A binder at this site had to deal with two kinds of chemistry at once: a helical surface carrying both acidic and basic side chains, and nonpolar groups running from those helices onto the neighboring strands. Charges that lose their water need partners, while nonpolar surfaces need side chains that fit their shape. The target was an ABM domain-containing protein from Thermotogae, and the binder was a 126-residue nanobody. All structures and binding effects described here came from computational prediction, not from measurement.

Target sequence: MYVAVMRYHFREESLERACRIWKEAVLERATGREGFIRAFIMTANGGKALAVGMWEDKRYADEFMKTGVFKELLSDFTDMMVANPEHEAYEMKFSSEKY

Starting nanobody: QVQLQESGGGLVQAGGSLRLSCAASGNISGIITMGWYRQAPGKERELVASITRRGVEIYADSVKGRFTISRDNAKNTVYLQMNSLKPEDTAVYYCAAKELVGANPDYGTFDIKLYWGQGTQVTVSS

Backbone model:
Amino acid sequence: MYVAVMRYHFREESLERACRIWKEAVLERATGREGFIRAFIMTANGGKALAVGMWEDKRYADEFMKTGVFKELLSDFTDMMVANPEHEAYEMKFSSEKY
Amino acid sequence: QVQLQESGGGLVQAGGSLRLSCAASGNISGIITMGWYRQAPGKERELVASITRRGVEIYADSVKGRFTISRDNAKNTVYLQMNSLKPEDTAVYYCAAKELVGANPDYGTFDIKLYWGQGTQVTVSS
């Protein structure tokens, strides 16, 4: 299982709106795609957000990213962020949920 | 390279309206956001309003409900409709564009390059 993580640094006043934009751009477009498992975004104090996408395989995540979703999010977020986001990828080793 | 052409500034009485225009030209394919900043004497330049490629609008709290940003994609032009103007709105207004450079489909390296217009004076008399 391939897990993509994006760490965002939003202005505090923009955090709620940024999460709604992410929901519309990512959740609505990824749901139902081949190899998609689930996605979610989490927030913390200080404008912090952590967006997570889970895929059966990296190939499916790469195909979704080729649709240009990341560039669209950057366009929408450009005046909402205080720093560039950081991207990391992981392989799921163990989970309490069956997937 | 991106060029920004501004127009529409001037002198207006309080309560009046002005409409600013900014046209972008040159290599504009990488422009992701256009908007307006302003700078009053002795103050820092501040964001007034911006609009993204997908039409996401952002306004400073001080102008919400009075100013409206809009865009004509065919002309690569943004407009700032300024209504109910106050003396506190007096400033030099700058058009700005943000270009996404070095963007990488795999989340690699990217940067934001900022372009400025020459500025246009808006003066609101009491």

Residues are numbered sequentially along each chain, without an antibody numbering scheme. Replacements were always in the nanobody, and each mutant was built from and compared with the working design, the best found up to that point.

The first mutant combined G108L and T109R, at CDR3 positions that had no consistent contact with the target. Predicted binding was essentially unchanged, and neither replacement was kept. L108 reached target H87, while R109 found no partner. Binder R53 also came near the like-charged target K71, which may have offset any gain.

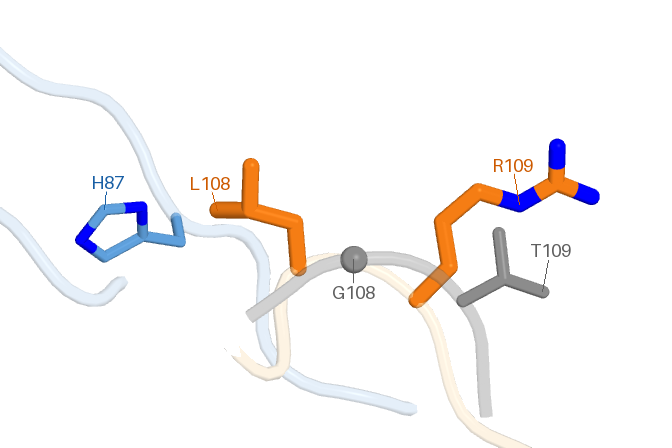
G108L and T109R near target H87, with old side chains in gray, new ones in orange and target residues in blue. The close-ups each come from a single predicted structure, whose polar contacts are dashed; the text follows the consensus of the predictions, so the two can differ.

Next came I32S and T33N in CDR1, with K98N in CDR3. I32 had rested against target S75 and hydrogen-bonded to it through the backbone, T33 had touched target T78, and K98 had touched T78 while forming a salt bridge with target D79. The mutant came out far behind in the prediction and could not be placed reliably. Removing the positive charge beside D79 was a plausible cause, though the CDR1 replacements could also have contributed.

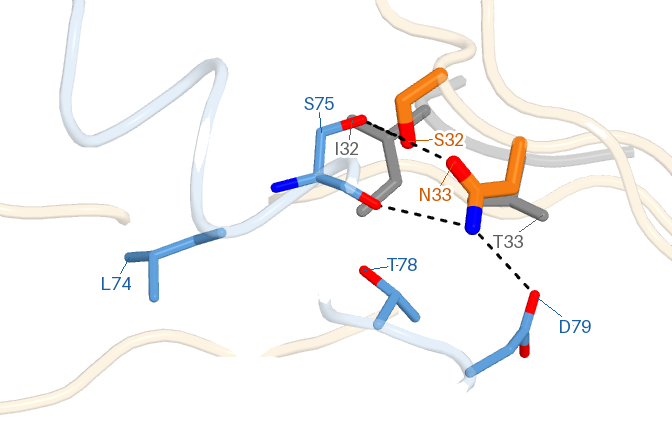
T33N and I32S beside target L74, S75, T78 and D79.

I58L and L100M exchanged one nonpolar side chain for another. I58, in CDR2, had lain against target D79 and M80, and L100, in CDR3, against target K71 and L74. The prediction came out about level, so the starting design stayed. M100 kept the leucine's partners and L58 kept only D79, suggesting some tolerance for similar side chains.

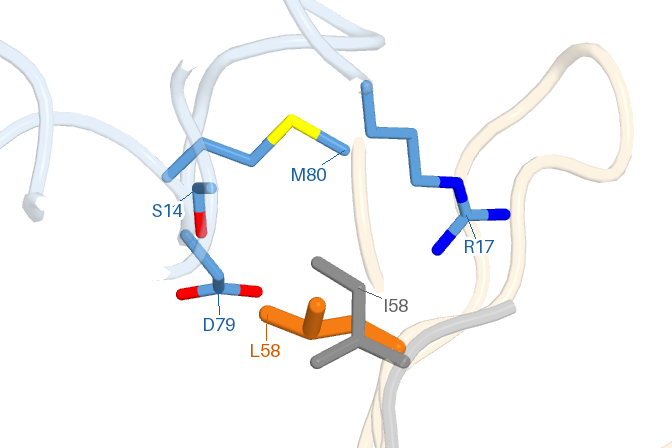
I58L with target S14, R17, D79 and M80.

R54M, K98R and F110E were tried together. R54, in CDR2, had formed a salt bridge with target D76, as K98 had with target D79, and F110, in CDR3, had covered target F70, L74, N84 and P85. The set was predicted to diminish binding sharply and gave no dependable pose. Losing a charge pair and putting a carboxylate on a largely nonpolar patch were both likely costs, which left the effect of K98R unknown.

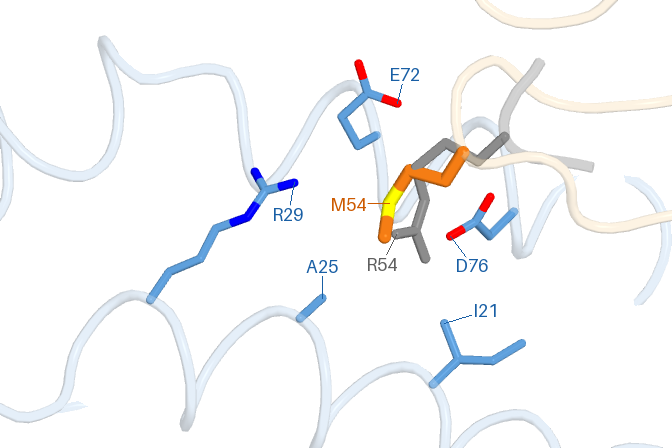
R54M with target I21, A25, R29, E72 and D76.

Another mutant paired T52R with F110A. T52, in CDR2, had nestled against target S75 and D76, hydrogen-bonding to the latter, while F110 had covered the patch around target L74. This pair fell far behind in the prediction, with its placement uncertain. Arginine may have been too long for the threonine's space, and alanine too short to cover the patch.

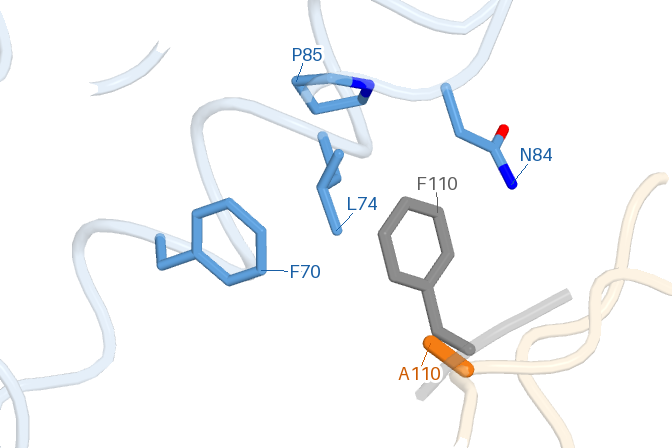
F110A, laid onto the earlier design's pose, with target F70, L74, N84 and P85.

R54K and F110M altered the residue paired with target D76 and the ring over target F70 and L74. Predicted binding diminished, and again no trustworthy pose emerged. Although charge and nonpolar character were preserved, lysine offers fewer hydrogen-bonding options than arginine and methionine is more flexible than phenylalanine. Either difference might have mattered.

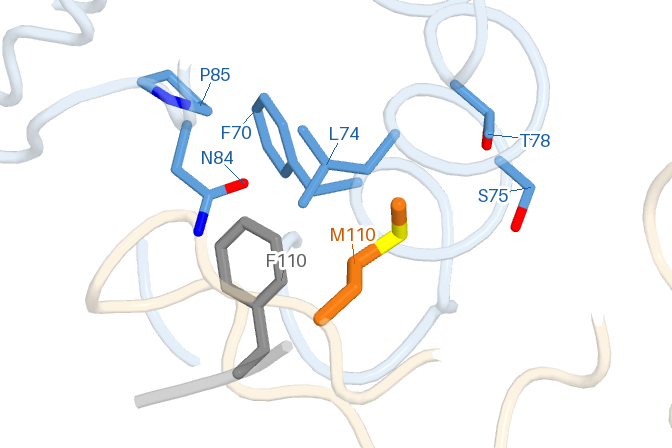
F110M with target F70, L74, S75, T78, N84 and P85.

I58A shortened the side chain touching target D79 and M80, and Y107E replaced a CDR3 ring lying across target M6, M65, F70 and H87. The mutant came out behind in the prediction, without a well-defined position on the target. Both replacements removed nonpolar surface, and the glutamate may have been poorly suited to its mostly greasy surroundings.

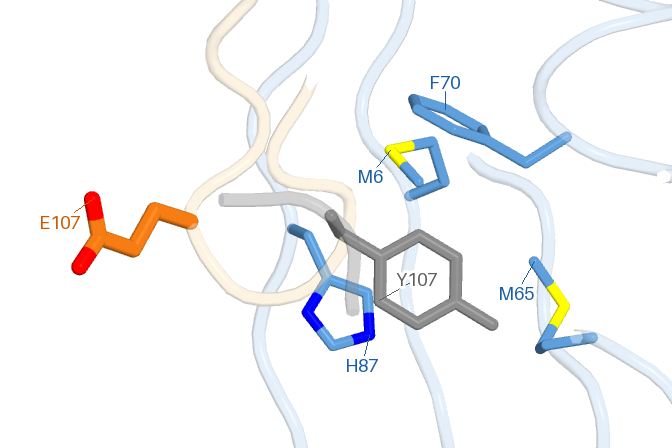
Y107E, laid onto the earlier design's pose, with target M6, M65, F70 and H87.

T33S trimmed a methyl group from the residue touching target T78, and G108L returned at a glycine that had no target partner. Together they were predicted to boost binding, and this mutant became the working design. S33 hydrogen-bonded to target D79, and L108 met target H87. Binder S50 settled against D79 as framework L47 left it, and binder P105 reached target K66. The smaller serine may have brought its hydroxyl closer to the carboxylate, but it was never tested alone.

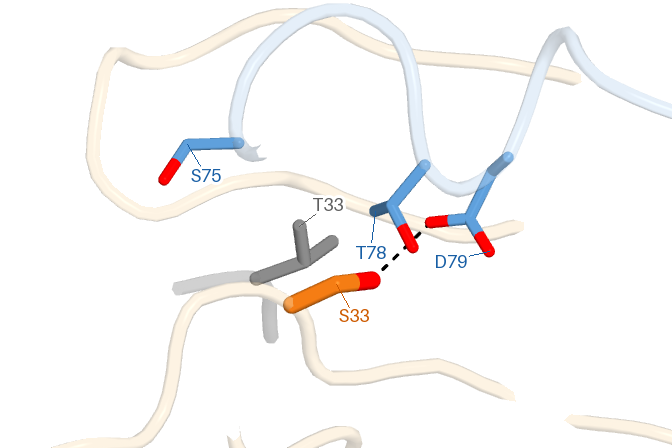
T33S beside target S75, T78 and D79.

On that background, L100E changed the leucine against target K71 and L74, and Y107V the tyrosine against target M65, F70 and H87. The prediction showed little difference, and the pair was set aside. E100 formed a salt bridge with K71, while V107 lost touch with the target and a few contacts elsewhere lapsed. Binder L108 extended to M65, so it and the new charge pair may have compensated for the missing ring.

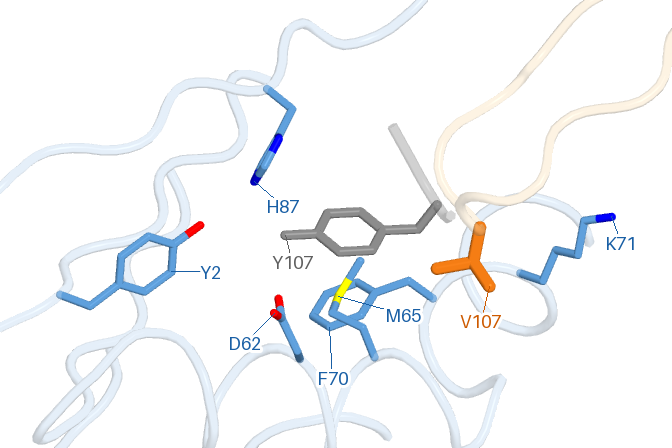
Y107V with target Y2, D62, M65, F70, K71 and H87.

S33R was combined with A103S. S33 had hydrogen-bonded to target D79, and A103, in CDR3, had only grazed target K71. The pair was predicted to diminish binding greatly. Yet R33 formed a salt bridge with D79 and hydrogen bonds to target T78 and the backbone of target S75 and D76, while S103 had no partner. The contacts did not readily explain the loss, though crowding was possible: binder I32, S50 and K98 each gave up an interaction with T78 or D79.

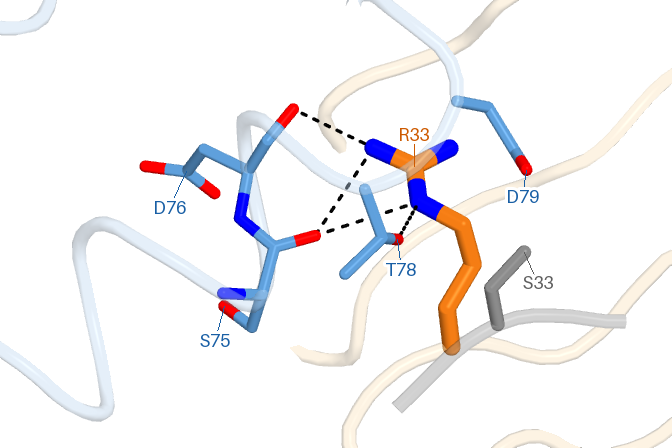
S33R among target S75, D76, T78 and D79.

I58V shortened the residue against target D79 and M80, while A103F enlarged the one at the edge of target K71. This mutant came out ahead in the prediction and became the working design. V58 retained both partners, and F103 lay against target F70 and K71. Binder V56 gained target I21 and binder K98 added a hydrogen bond to target T78, although some other contacts faded and framework D61 approached the like-charged target E13. The added nonpolar coverage probably helped, but the two replacements could not be separated.

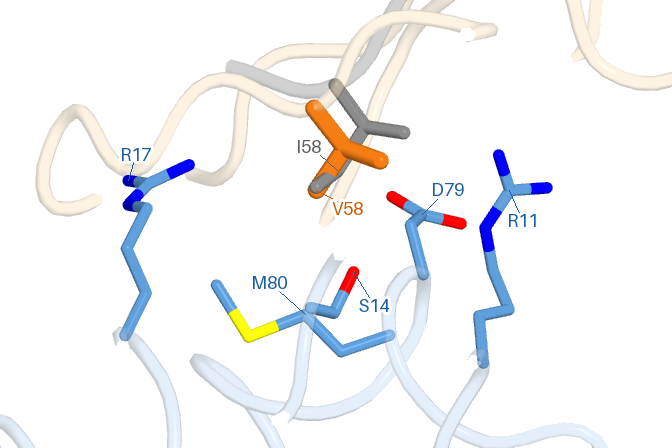
I58V with target R11, S14, R17, D79 and M80.

T52F, F103W and D106L followed. T52 had touched target D76, F103 had covered target F70 and K71, and D106, in CDR3, had sat near the like-charged target D62. The prediction put this mutant far behind and could not settle on a pose. Any relief of charge repulsion was apparently outweighed, perhaps by the bulkier rings. As with T52R, a large residue at binder position 52 accompanied a large drop.

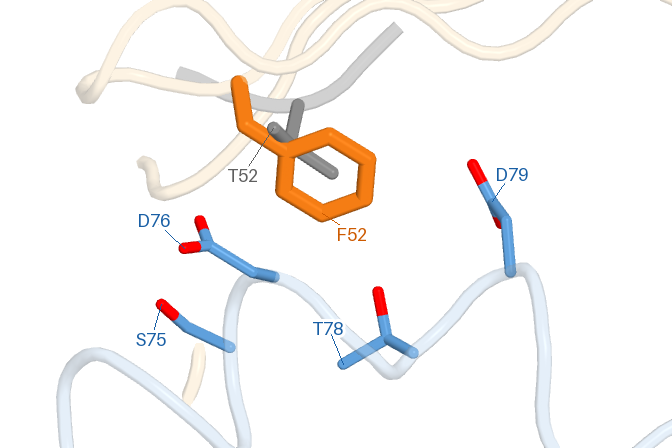
T52F beside target S75, D76, T78 and D79.

V56P and V58S changed the CDR2 valines, which had touched target I21 and D76, and target D79 and M80, respectively. Predicted binding diminished steeply. P56 kept its neighbors, but S58 merely brushed D79 and M80. Together with the I58A mutant, this suggested that position 58 needed some nonpolar bulk, though proline may also have strained the backbone.

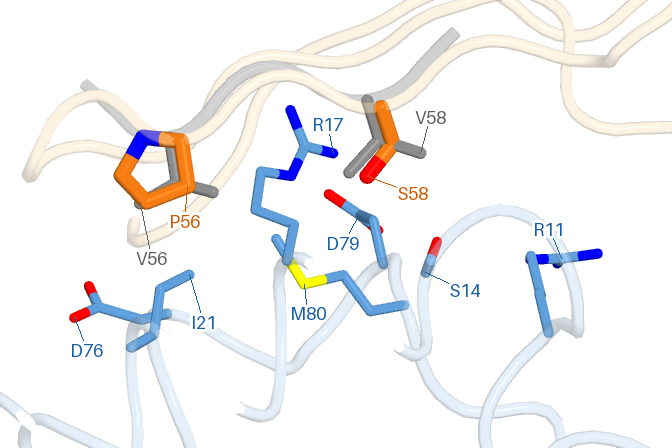
V56P and V58S with target R11, S14, R17, I21, D76, D79 and M80.

The next mutant carried V56I, T109R and F110L. V56 had touched target I21 and D76, T109 had lacked a partner, and F110 by now rested on target L74 and S75. The combination was predicted to boost binding, and all three were carried forward. I56 kept the same neighbors, R109 lay along target N84 and hydrogen-bonded to the backbone of target P85, and L110 met target K71, L74 and S75, while binder F103 left target F70. Leucine may have supplied a fit that glutamate, alanine and methionine had not. R109 had found no partner in the first mutant, so its contacts seemed to depend on the surrounding loop.

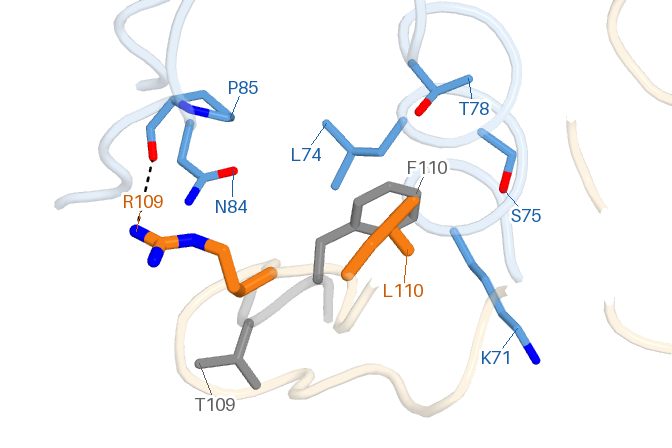
F110L and T109R with target K71, L74, S75, T78, N84 and P85.

L108G and R109H then altered the same loop. L108 had come to cover target M6, M65, F70 and H87, and R109 had engaged target N84 and P85. In the prediction, the mutant came out behind. G108 only skimmed the surface, and H109 kept N84 but lost the hydrogen bond to P85. Binder F103 regained F70 and binder D106 made a backbone hydrogen bond with H87, evidently too little to make up the difference.

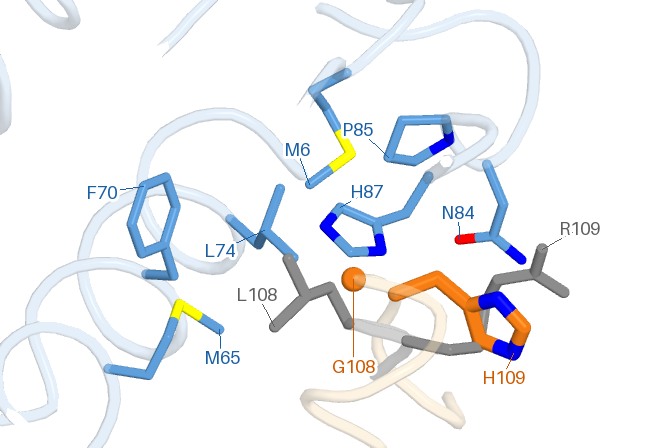
L108G and R109H with target M6, M65, F70, L74, N84, P85 and H87.

G30N changed a CDR1 residue that was not engaged with the target, and E57T a CDR2 residue whose backbone hydrogen-bonded to target R17. Predicted binding held about steady, and the working design stayed. N30 found no partner, and T57 preserved the bond, as might be expected of a main-chain interaction.

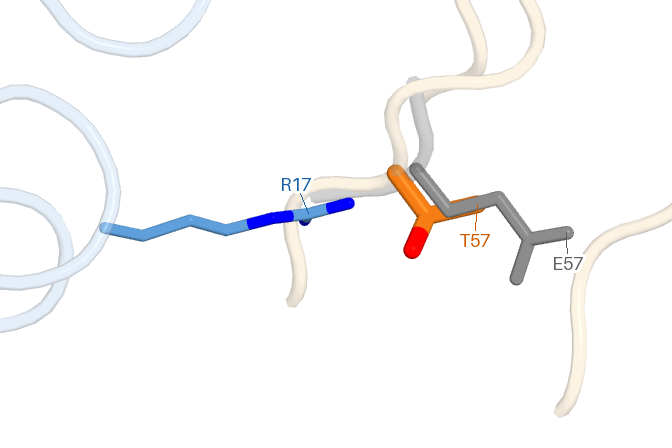
E57T beside target R17.

E57T was also tried with D106R and L114V in CDR3. E57 had made its backbone bond to target R17, D106 had lightly touched target H87, and L114 had no regular contact. This mutant came out roughly even in the prediction and was not kept. T57 added a further hydrogen bond to R17, R106 remained marginal and V114 stayed clear of the target. The extra bond may have done little more than replace one to water.

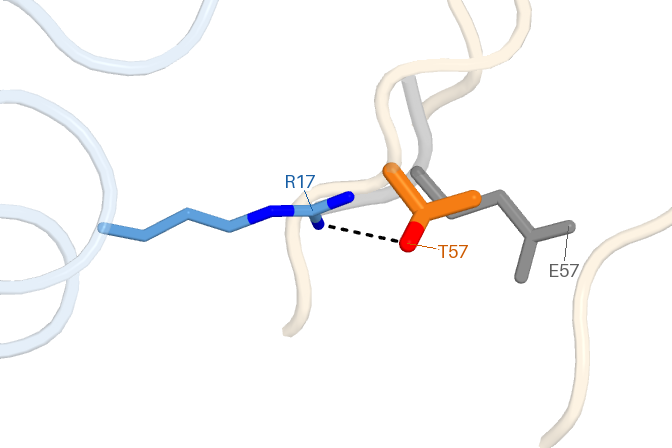
E57T and its neighbor, target R17.

R54H and K98L replaced two basic residues. R54 now formed salt bridges with target E72 and D76, while K98 paired with target D79 and hydrogen-bonded to target T78. A large drop in binding was predicted. H54 managed only a hydrogen bond to D76, and L98 only a nonpolar contact with T78. Leaving the acidic side chains without these countercharges was the likely cause, though the share of each replacement was unresolved.

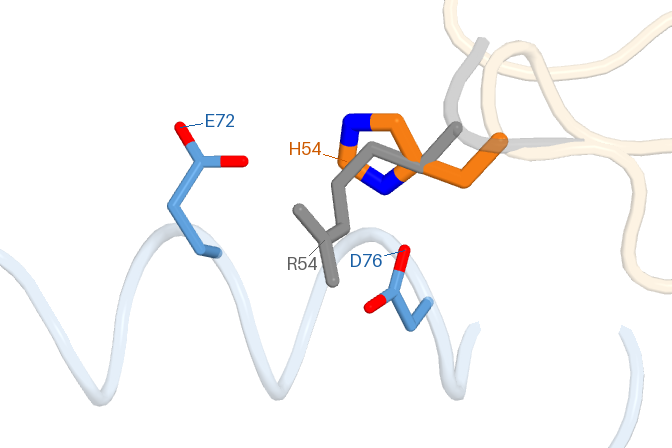
R54H facing target E72 and D76.

R53S in CDR2 and I112L in CDR3 changed residues without lasting target contacts, and were joined by E57T at the backbone link to target R17. The prediction scarcely moved, and none was retained. S53 had no partner, T57 kept the link, L112 grazed target T78, and framework L47 lost contact with target R11. These side chains appeared to be peripheral.

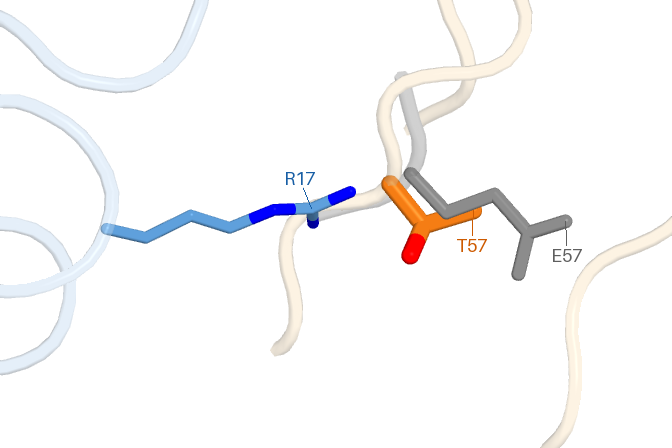
E57T with target R17.

The best design overall was therefore the working design carrying T33S, V56I, I58V, A103F, G108L, T109R and F110L. It came out far ahead of the starting nanobody in the prediction, and its interface was modelled with confidence.

Final nanobody: QVQLQESGGGLVQAGGSLRLSCAASGNISGIISMGWYRQAPGKERELVASITRRGIEVYADSVKGRFTISRDNAKNTVYLQMNSLKPEDTAVYYCAAKELVGFNPDYLRLDIKLYWGQGTQVTVSS

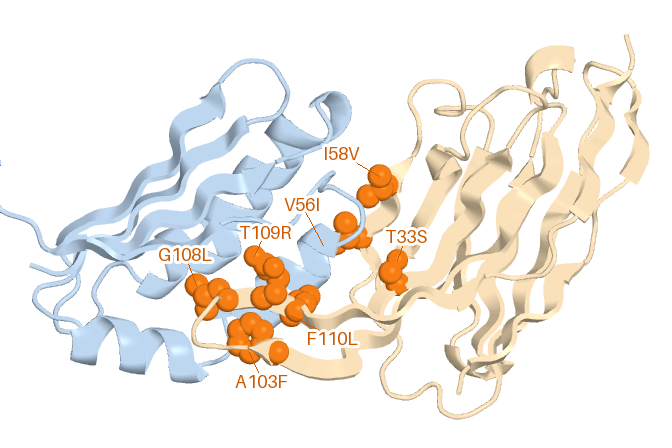
The whole final complex, with the target in pale blue, the nanobody in pale orange and side chains that differ from the start as orange spheres.

For this target, the predictions favored positive charges facing the acidic helix: binder R54 against target E72 and D76, and binder K98 against target T78 and D79. Small hydroxyl side chains at binder positions 33 and 50 completed the hydrogen bonding to D79. Beside them, branched nonpolar residues were preferred, with binder I56 against target I21 and binder V58 against target M80.

In CDR3, the favored arrangement placed leucine at 108 over target M6, M65, F70 and H87, leucine at 110 against target K71, L74 and S75, and phenylalanine at 103 along K71. Arginine at 109 reached the backbone of target P85. Binder positions 30, 53, 57, 106, 112 and 114 tolerated the replacements in the mutants that came out level, but offered no predicted gain.

The predictions argued against replacing R54 or K98, even with another basic residue, against bulky side chains at binder positions 33 and 52, and against very small or polar ones at 58 and 110. Since every mutant combined replacements, these preferences remained inferences, and the combinations that came out ahead were the best-supported guide.